Designing an antibody Fv against a bacterial cytoplasmic protein

How does an antibody hold a surface where charged and greasy side chains lie side by side? This site, on a bacterial cytoplasmic protein, mixes glutamates and basic residues with aromatic rings along its helices, next to loops with exposed backbone. A binder has to cover the nonpolar parts while finding partners for the polar groups it buries.

Target sequence: MEALFDPRDLLELAAARMPFGKYRGWLLIDLPEPYVVWFARQGFPEGKLGRMLQALYEIKANGLEALFDPLREPFRPHEKRR

Starting design: VH: EVQLVQSGAEVKKPGESLKISCQAFGYNFKRHDVEWIRQMPGQGLEWIGLIWTPRSLINYNENFKGQATLSADKSSSTAYLQWSSLKASDTAMYFCARGNLSGTRFGGFAYWGQGTMVTVSS VL: DVVMTQTPLSLPVTPGEPASISCTSGQSLVNFGGSTPLHWYLQKPGQSPKLLIYKNSNRASGVPDRFSGSGSGTDFTLKISRVEAEDVGVYFCSQNLQPNDTFGQGTKLEIK

Every structure here is a prediction, and every statement about binding is inferred from those structures rather than measured. Binder residues are marked HC (heavy chain) or LC (light chain), and unmarked residues belong to the target. Numbering runs sequentially along each chain, without an antibody numbering scheme. Each mutant is built from and compared with the working design, the best so far.

What does HC Thr104Tyr do? Predicted affinity is about unchanged. The threonine, in CDR-H3, has no steady contact, and the tyrosine only grazes Phe44, while the backbone of LC Leu97 loses a hydrogen bond to Gln42. The starting sequence remains the working design.

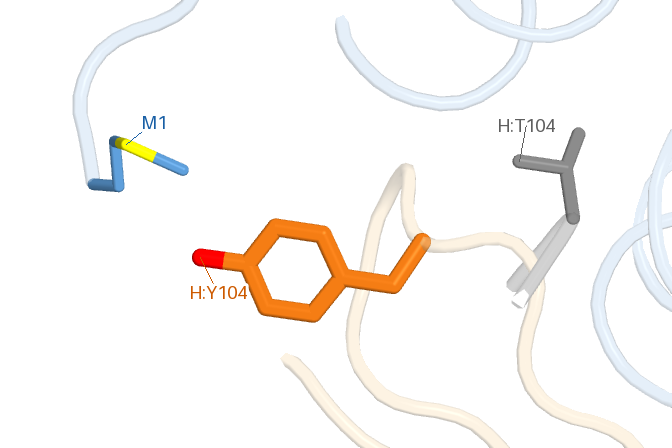
HC Thr104Tyr near Met1, with the old binder laid onto the new pose; in close-ups the old side chain is gray, the new one orange and target residues blue. Throughout, dashed lines are the polar contacts of just the one model drawn; a bond that most other predictions lack is treated as absent in the text.

How does HC Pro54His + LC Phe32Asn + LC Pro37Ile fare? It ranks lower. Originally HC Pro54 rests against Ala61, LC Phe32 covers Phe20 and Gly21, and LC Pro37 brushes Gln42. The model cannot place the mutant reliably, so its contacts are unknown, but two nonpolar contact residues turning polar is a plausible cost.

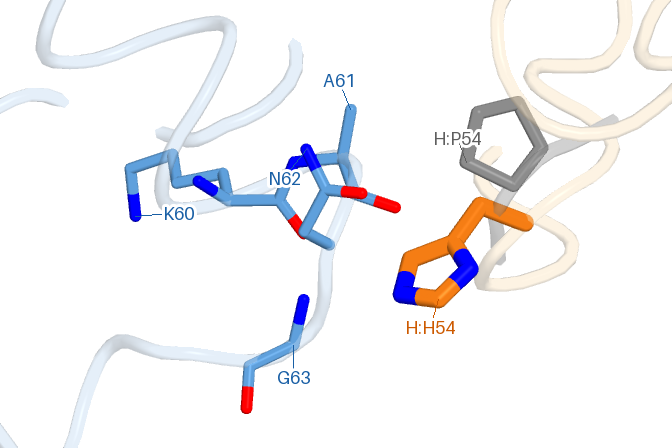
HC Pro54His beside Lys60, Ala61 and Asn62.

What about HC Pro54Leu + HC Leu57Pro + LC Asp101Asn? This mutant is less likely to bind, by the model, and has no dependable pose. It alters the CDR-H2 residues lying against Ala61, Pro34 and Val37, and removes the charge with which LC Asp101 pairs with Arg41. Any of the three replacements could be responsible.

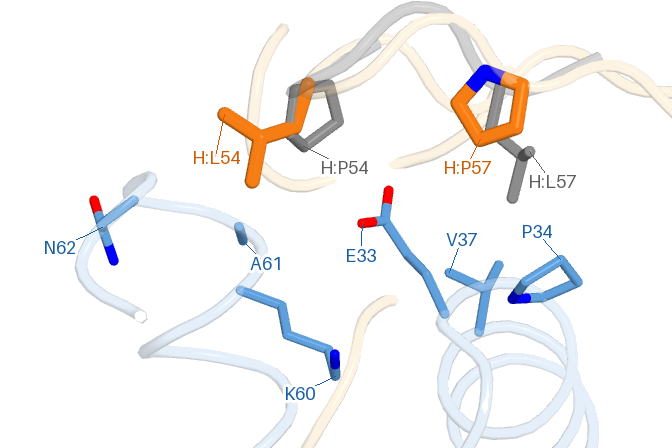
HC Leu57Pro + HC Pro54Leu near Pro34, Val37 and Ala61, laid onto the earlier pose.

Where does HC Arg31Glu + HC Arg55Ile + HC Thr104Phe land? It comes out behind in the prediction. HC Arg31 forms a salt bridge with Glu58 and HC Arg55 one with Glu33, whereas HC Thr104 has no steady partner. The new placement is uncertain, but neither bridge is chemically possible now, and a glutamate facing Glu58 may be repelled.

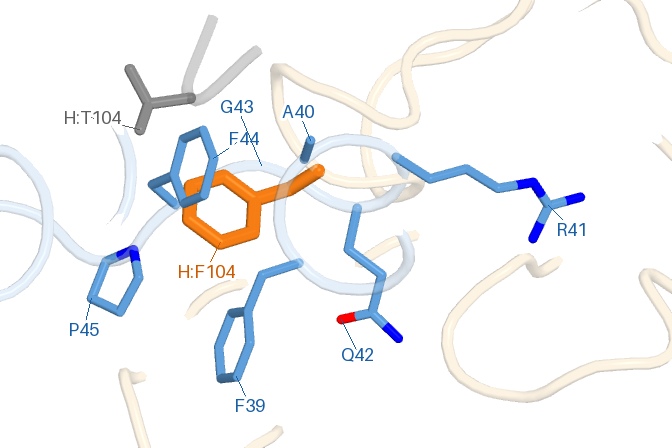
HC Thr104Phe near Ala40, Arg41 and Phe44, laid onto the earlier pose.

What happens with HC Pro54Leu + LC Phe32Trp? The modelled interaction gets weaker. Both positions stay nonpolar but grow, so they may no longer fit against Ala61 and the Phe20–Gly21 loop. Without a trustworthy pose, that remains a guess.

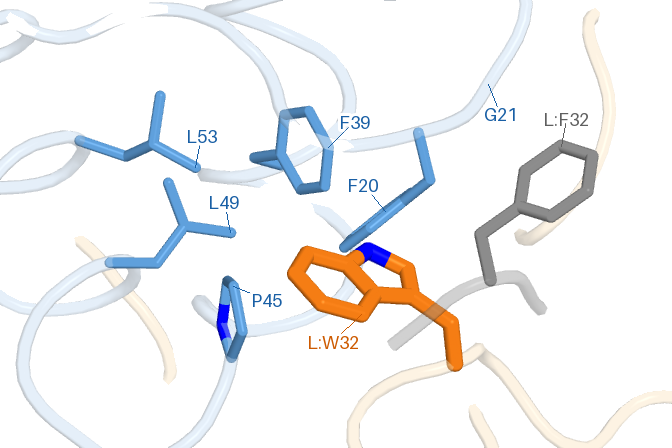
LC Phe32Trp near Phe20, Gly21 and Phe39.

And with HC Arg55Phe + HC Leu101Asp + HC Ser102Ala? Predicted affinity falls, and the model settles on no clear arrangement. Phenylalanine cannot reproduce the salt bridge to Glu33, and aspartate puts a charge where leucine lightly meets Ala40 and Tyr57. HC Ser102 has no steady contact to lose.

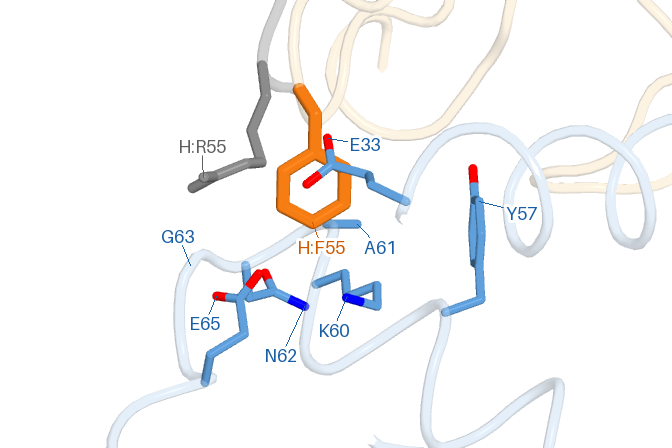
HC Arg55Phe near Glu33, Lys60 and Glu65, laid onto the earlier pose.

How does the model judge HC Arg55Glu + HC Ser102Tyr? The mutant ranks lower, with its position on the target unresolved. An acid replaces the partner of Glu33, with Glu65 also nearby, so repulsion is a reasonable suspect. The bulky tyrosine at a previously idle position may contribute too.

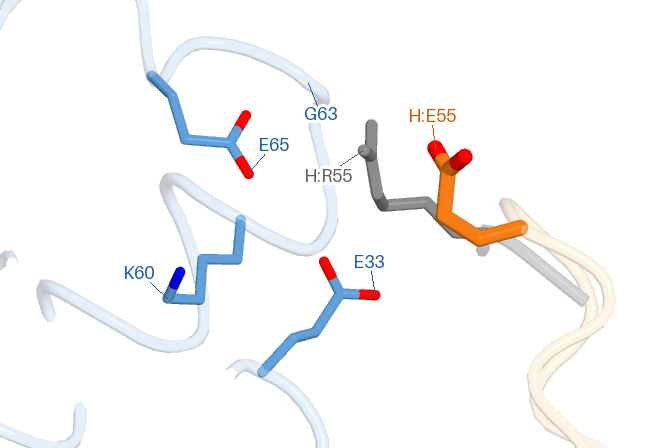
HC Arg55Glu near Glu33 and Glu65, laid onto the earlier pose.

What comes of HC Arg31Leu + LC Phe32Arg? It is less likely to bind, by the model. The partner of Glu58 loses its charge, while the ring over Phe20 and Gly21 gives way to a charged chain. No reliable pose emerges, though both replacements look mismatched to their surroundings.

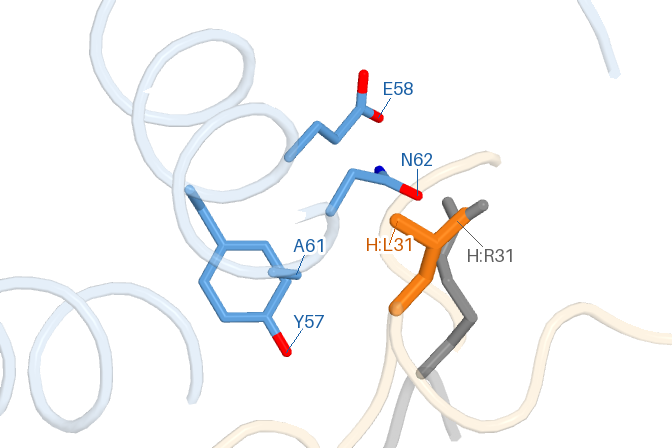
HC Arg31Leu near Tyr57, Glu58 and Ala61.

What does LC Ser35Gln do? The modelled interaction gets much stronger. The serine, in CDR-L1, has no steady contact, but the longer glutamine reaches Gly43. LC Asn31 gains a hydrogen bond to the Gly43 backbone, HC Arg55 gains one to the Lys60 backbone, and HC Trp47 meets Trp38, although HC Glu35 loses its packing against Arg41. The added reach seems to help seat the whole Fv, and this mutant becomes the working design.

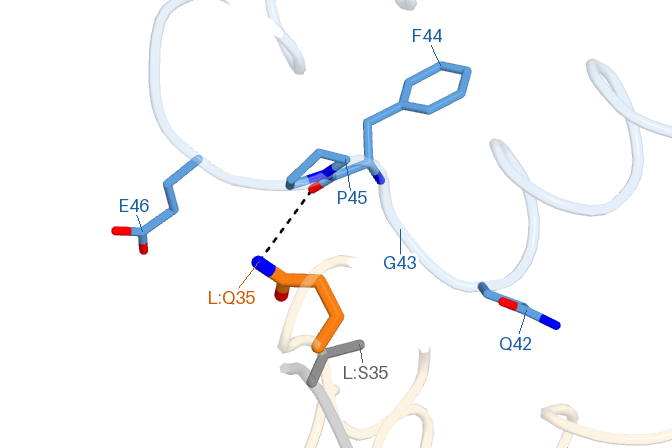
LC Ser35Gln beside Gln42, Gly43 and Phe44.

How does HC Asn100Pro + LC Gln98Glu compare? It comes out behind in the prediction. Proline lies against Arg41 where asparagine had no steady contact, and LC position 98 skims Trp38 either way. HC Ser102 gains Ala40 and Phe44, while HC Arg55 loses its bond to the Lys60 backbone. These mostly added contacts do not explain the drop.

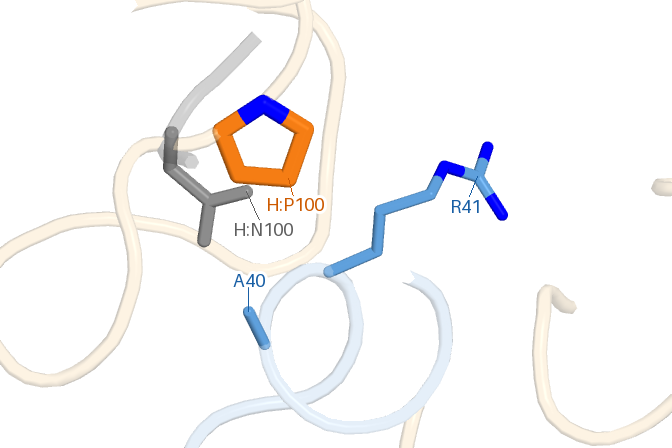
HC Asn100Pro beside Ala40 and Arg41.

What about HC Arg55Asn + HC Ser102Asp + LC Leu97Ser? It ranks about level, so the working design stays. HC position 55 trades its bonds to Glu33, Glu65 and Lys60 for a slight touch on Asp30, LC position 97 loses its backbone bond to Gln42, and HC position 102 stays idle. The Fv adopts a different pose, so the tie says little about how much those bonds matter in the earlier one.

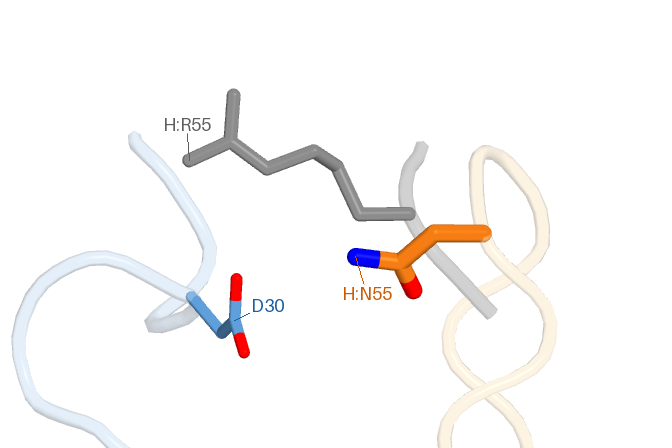
HC Arg55Asn near Asp30, with the old binder laid onto the new pose.

What follows from HC Arg55Lys + LC Leu97Gly? Predicted affinity falls sharply. Lysine keeps both salt bridges, to Glu33 and Glu65, though not the bond to Lys60. Glycine loses the backbone bond to Gln42, and HC Trp47 and HC Leu50 leave Trp38, even as LC Phe32 gains Trp38 and Phe39. A more flexible CDR-L3 may unsettle this region, but the glycine is not tested alone.

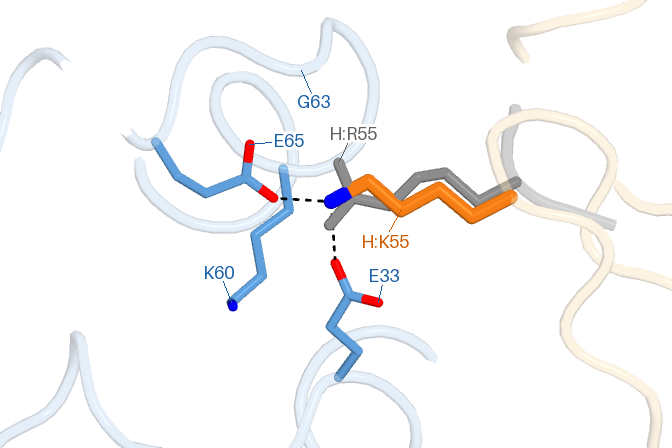
HC Arg55Lys near Glu33, Lys60 and Glu65.

Where does HC His32Ser + HC Asp33Ile land? It ranks higher and is carried forward. HC position 32 has no steady contact before or after, but isoleucine lies against Arg41, which aspartate hardly reached. HC Arg31 gains contacts with Ala61 and Asn62, while HC Arg55 loses its bond to Lys60. With acids already serving the charge of Arg41, a nonpolar neighbour may suit its hydrocarbon stem, though the two replacements share the credit.

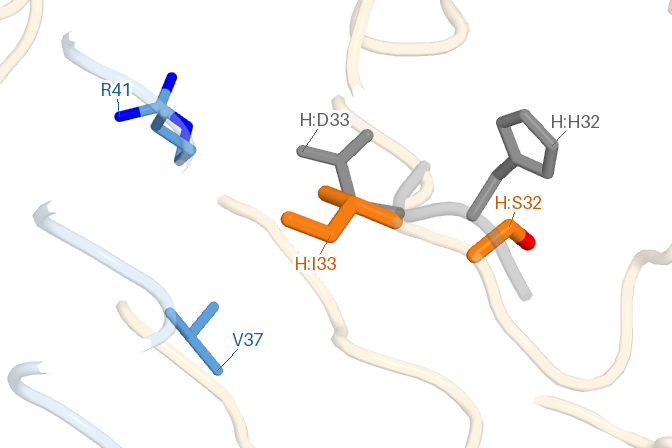
HC Asp33Ile + HC His32Ser near Val37 and Arg41.

What happens with HC Arg55Lys + HC Ser102Pro + LC Pro37Gln? The mutant comes out ahead in the prediction and becomes the working design. The arginine at this stage bridges only to Glu33, whereas lysine also reaches Glu65 and the Lys60 backbone. Proline gives an idle position contact with Ala40 and Tyr57, and glutamine adds a hydrogen bond to the Gln42 backbone while keeping the packing there. HC Arg105 pairs with Glu46 and LC Gln35 bonds to the Gly43 and Phe44 backbone, although LC Asn96 loses a bond to Arg41. No single replacement can claim the gain, but lysine is evidently compatible with this site.

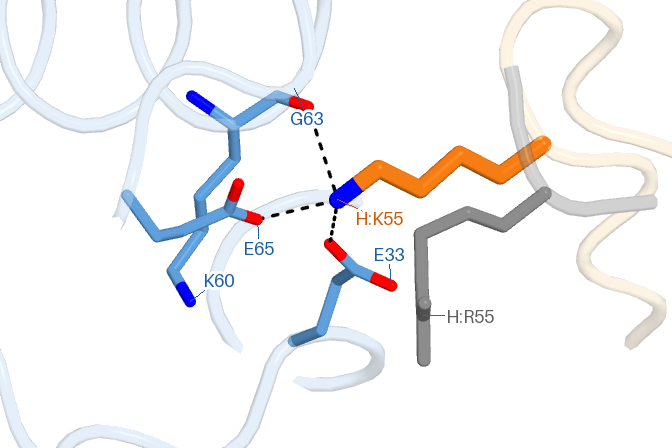
HC Arg55Lys with Glu33, Lys60 and Glu65.

How does HC Pro54Ala + HC Leu57Tyr fare? The modelled interaction gets much weaker. Alanine still meets Ala61, and tyrosine touches Pro34 and Val37 where leucine touched Glu33 and Pro34. Despite a few gains elsewhere, HC Trp47 and HC Leu50 lose Trp38, and HC Lys55 loses its bond to Lys60. Removing the rigid proline or adding a large ring may shift CDR-H2.

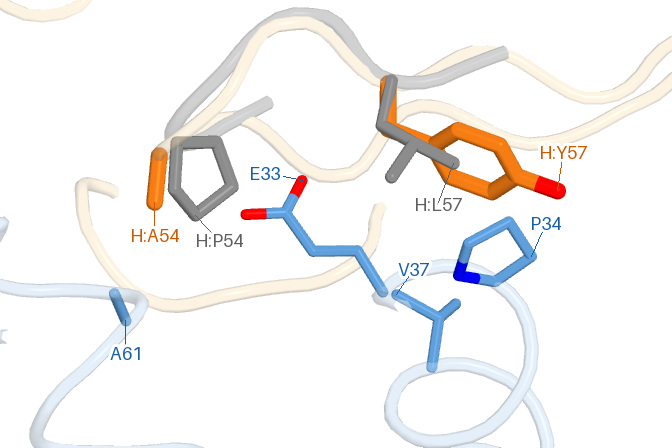
HC Leu57Tyr + HC Pro54Ala near Glu33, Pro34, Val37 and Ala61.

What does LC Phe32Glu + LC Gly33Phe do? Predicted affinity holds about steady, and the pair is not kept. Glutamate gives up Phe20 but meets Gly21 and Phe39 and hydrogen-bonds to Tyr35 and the Lys22 backbone. The new ring nestles among Met18, Phe20, Phe39, Pro45 and Leu53, where glycine made only glancing contact. Those gains may be offset as LC Gln35 and LC Gln37 lose bonds to the Phe44 and Gln42 backbone and HC Trp47 leaves Trp38.

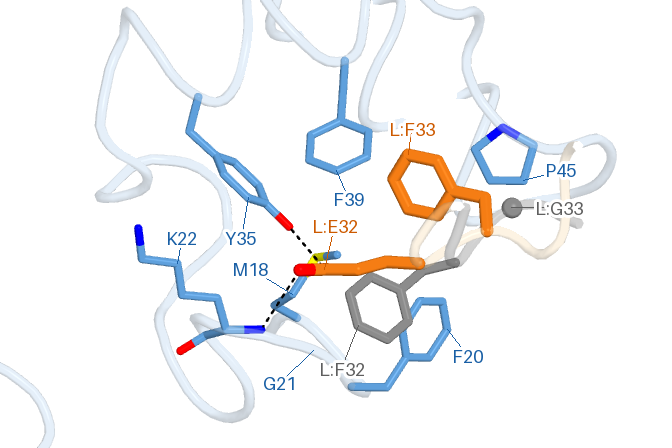
LC Gly33Phe + LC Phe32Glu among Met18, Phe20, Lys22, Tyr35 and Phe39.

And HC Glu35Arg? It is far less likely to bind, by the model, and no credible pose is found. The glutamate forms a salt bridge with Arg41, so arginine sets like charges together and adds bulk, which probably explains the loss.

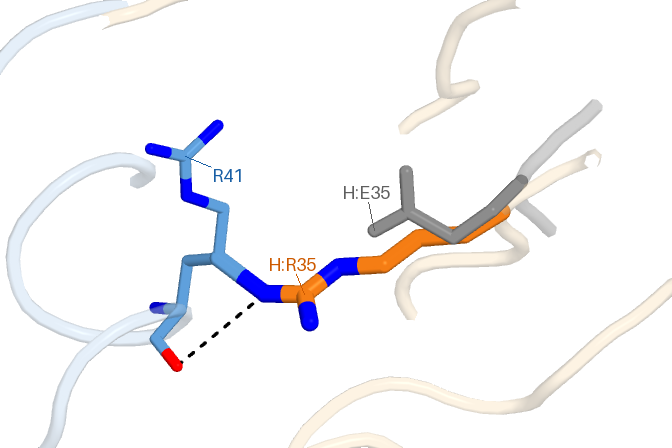
HC Glu35Arg beside Arg41.

Which design is best overall? It carries HC His32Ser + HC Asp33Ile + HC Arg55Lys + HC Ser102Pro + LC Ser35Gln + LC Pro37Gln, and ranks far above the start with a confidently predicted interface.

Final design: VH: EVQLVQSGAEVKKPGESLKISCQAFGYNFKRSIVEWIRQMPGQGLEWIGLIWTPKSLINYNENFKGQATLSADKSSSTAYLQWSSLKASDTAMYFCARGNLPGTRFGGFAYWGQGTMVTVSS VL: DVVMTQTPLSLPVTPGEPASISCTSGQSLVNFGGQTQLHWYLQKPGQSPKLLIYKNSNRASGVPDRFSGSGSGTDFTLKISRVEAEDVGVYFCSQNLQPNDTFGQGTKLEIK

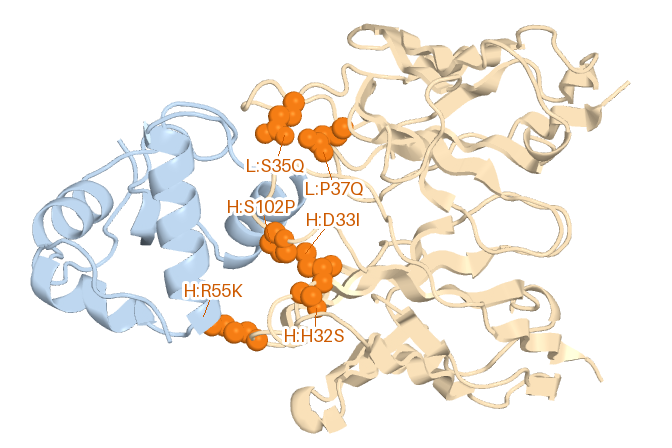
The whole final complex, with the target pale blue, the binder pale orange and side chains that differ from the start as orange spheres.

What does this target want from a binder? The predictions favor acids at HC 35 and LC 101 for Arg41, with nonpolar HC Ile33 and HC Leu50 alongside. They favor positive side chains at HC 31, 55 and 105, facing Glu58, the Glu33–Glu65 pair and Glu46 respectively. HC Trp52, never varied, spans Val37, Tyr57 and Ala61, supported by HC Pro54, HC Leu57 and HC Pro102. Trp38 is covered by HC Trp47, HC Leu50 and LC Pro99, and LC Phe32 covers Phe20 and Gly21. The backbone from Gln42 to Phe44 suits glutamines at LC 35 and 37, and the first of these gives the only gain traced to one replacement.

The predictions most clearly disfavor a positive charge at HC 35. On evidence from combined replacements, they also argue against reversing the charges at HC 31 and 55, replacing HC Pro54 or HC Leu57, and putting glycine at LC 97. Extra contacts bring no assured predicted gain when they come at the expense of the packing around Trp38 or the hydrogen bonds to the target's backbone.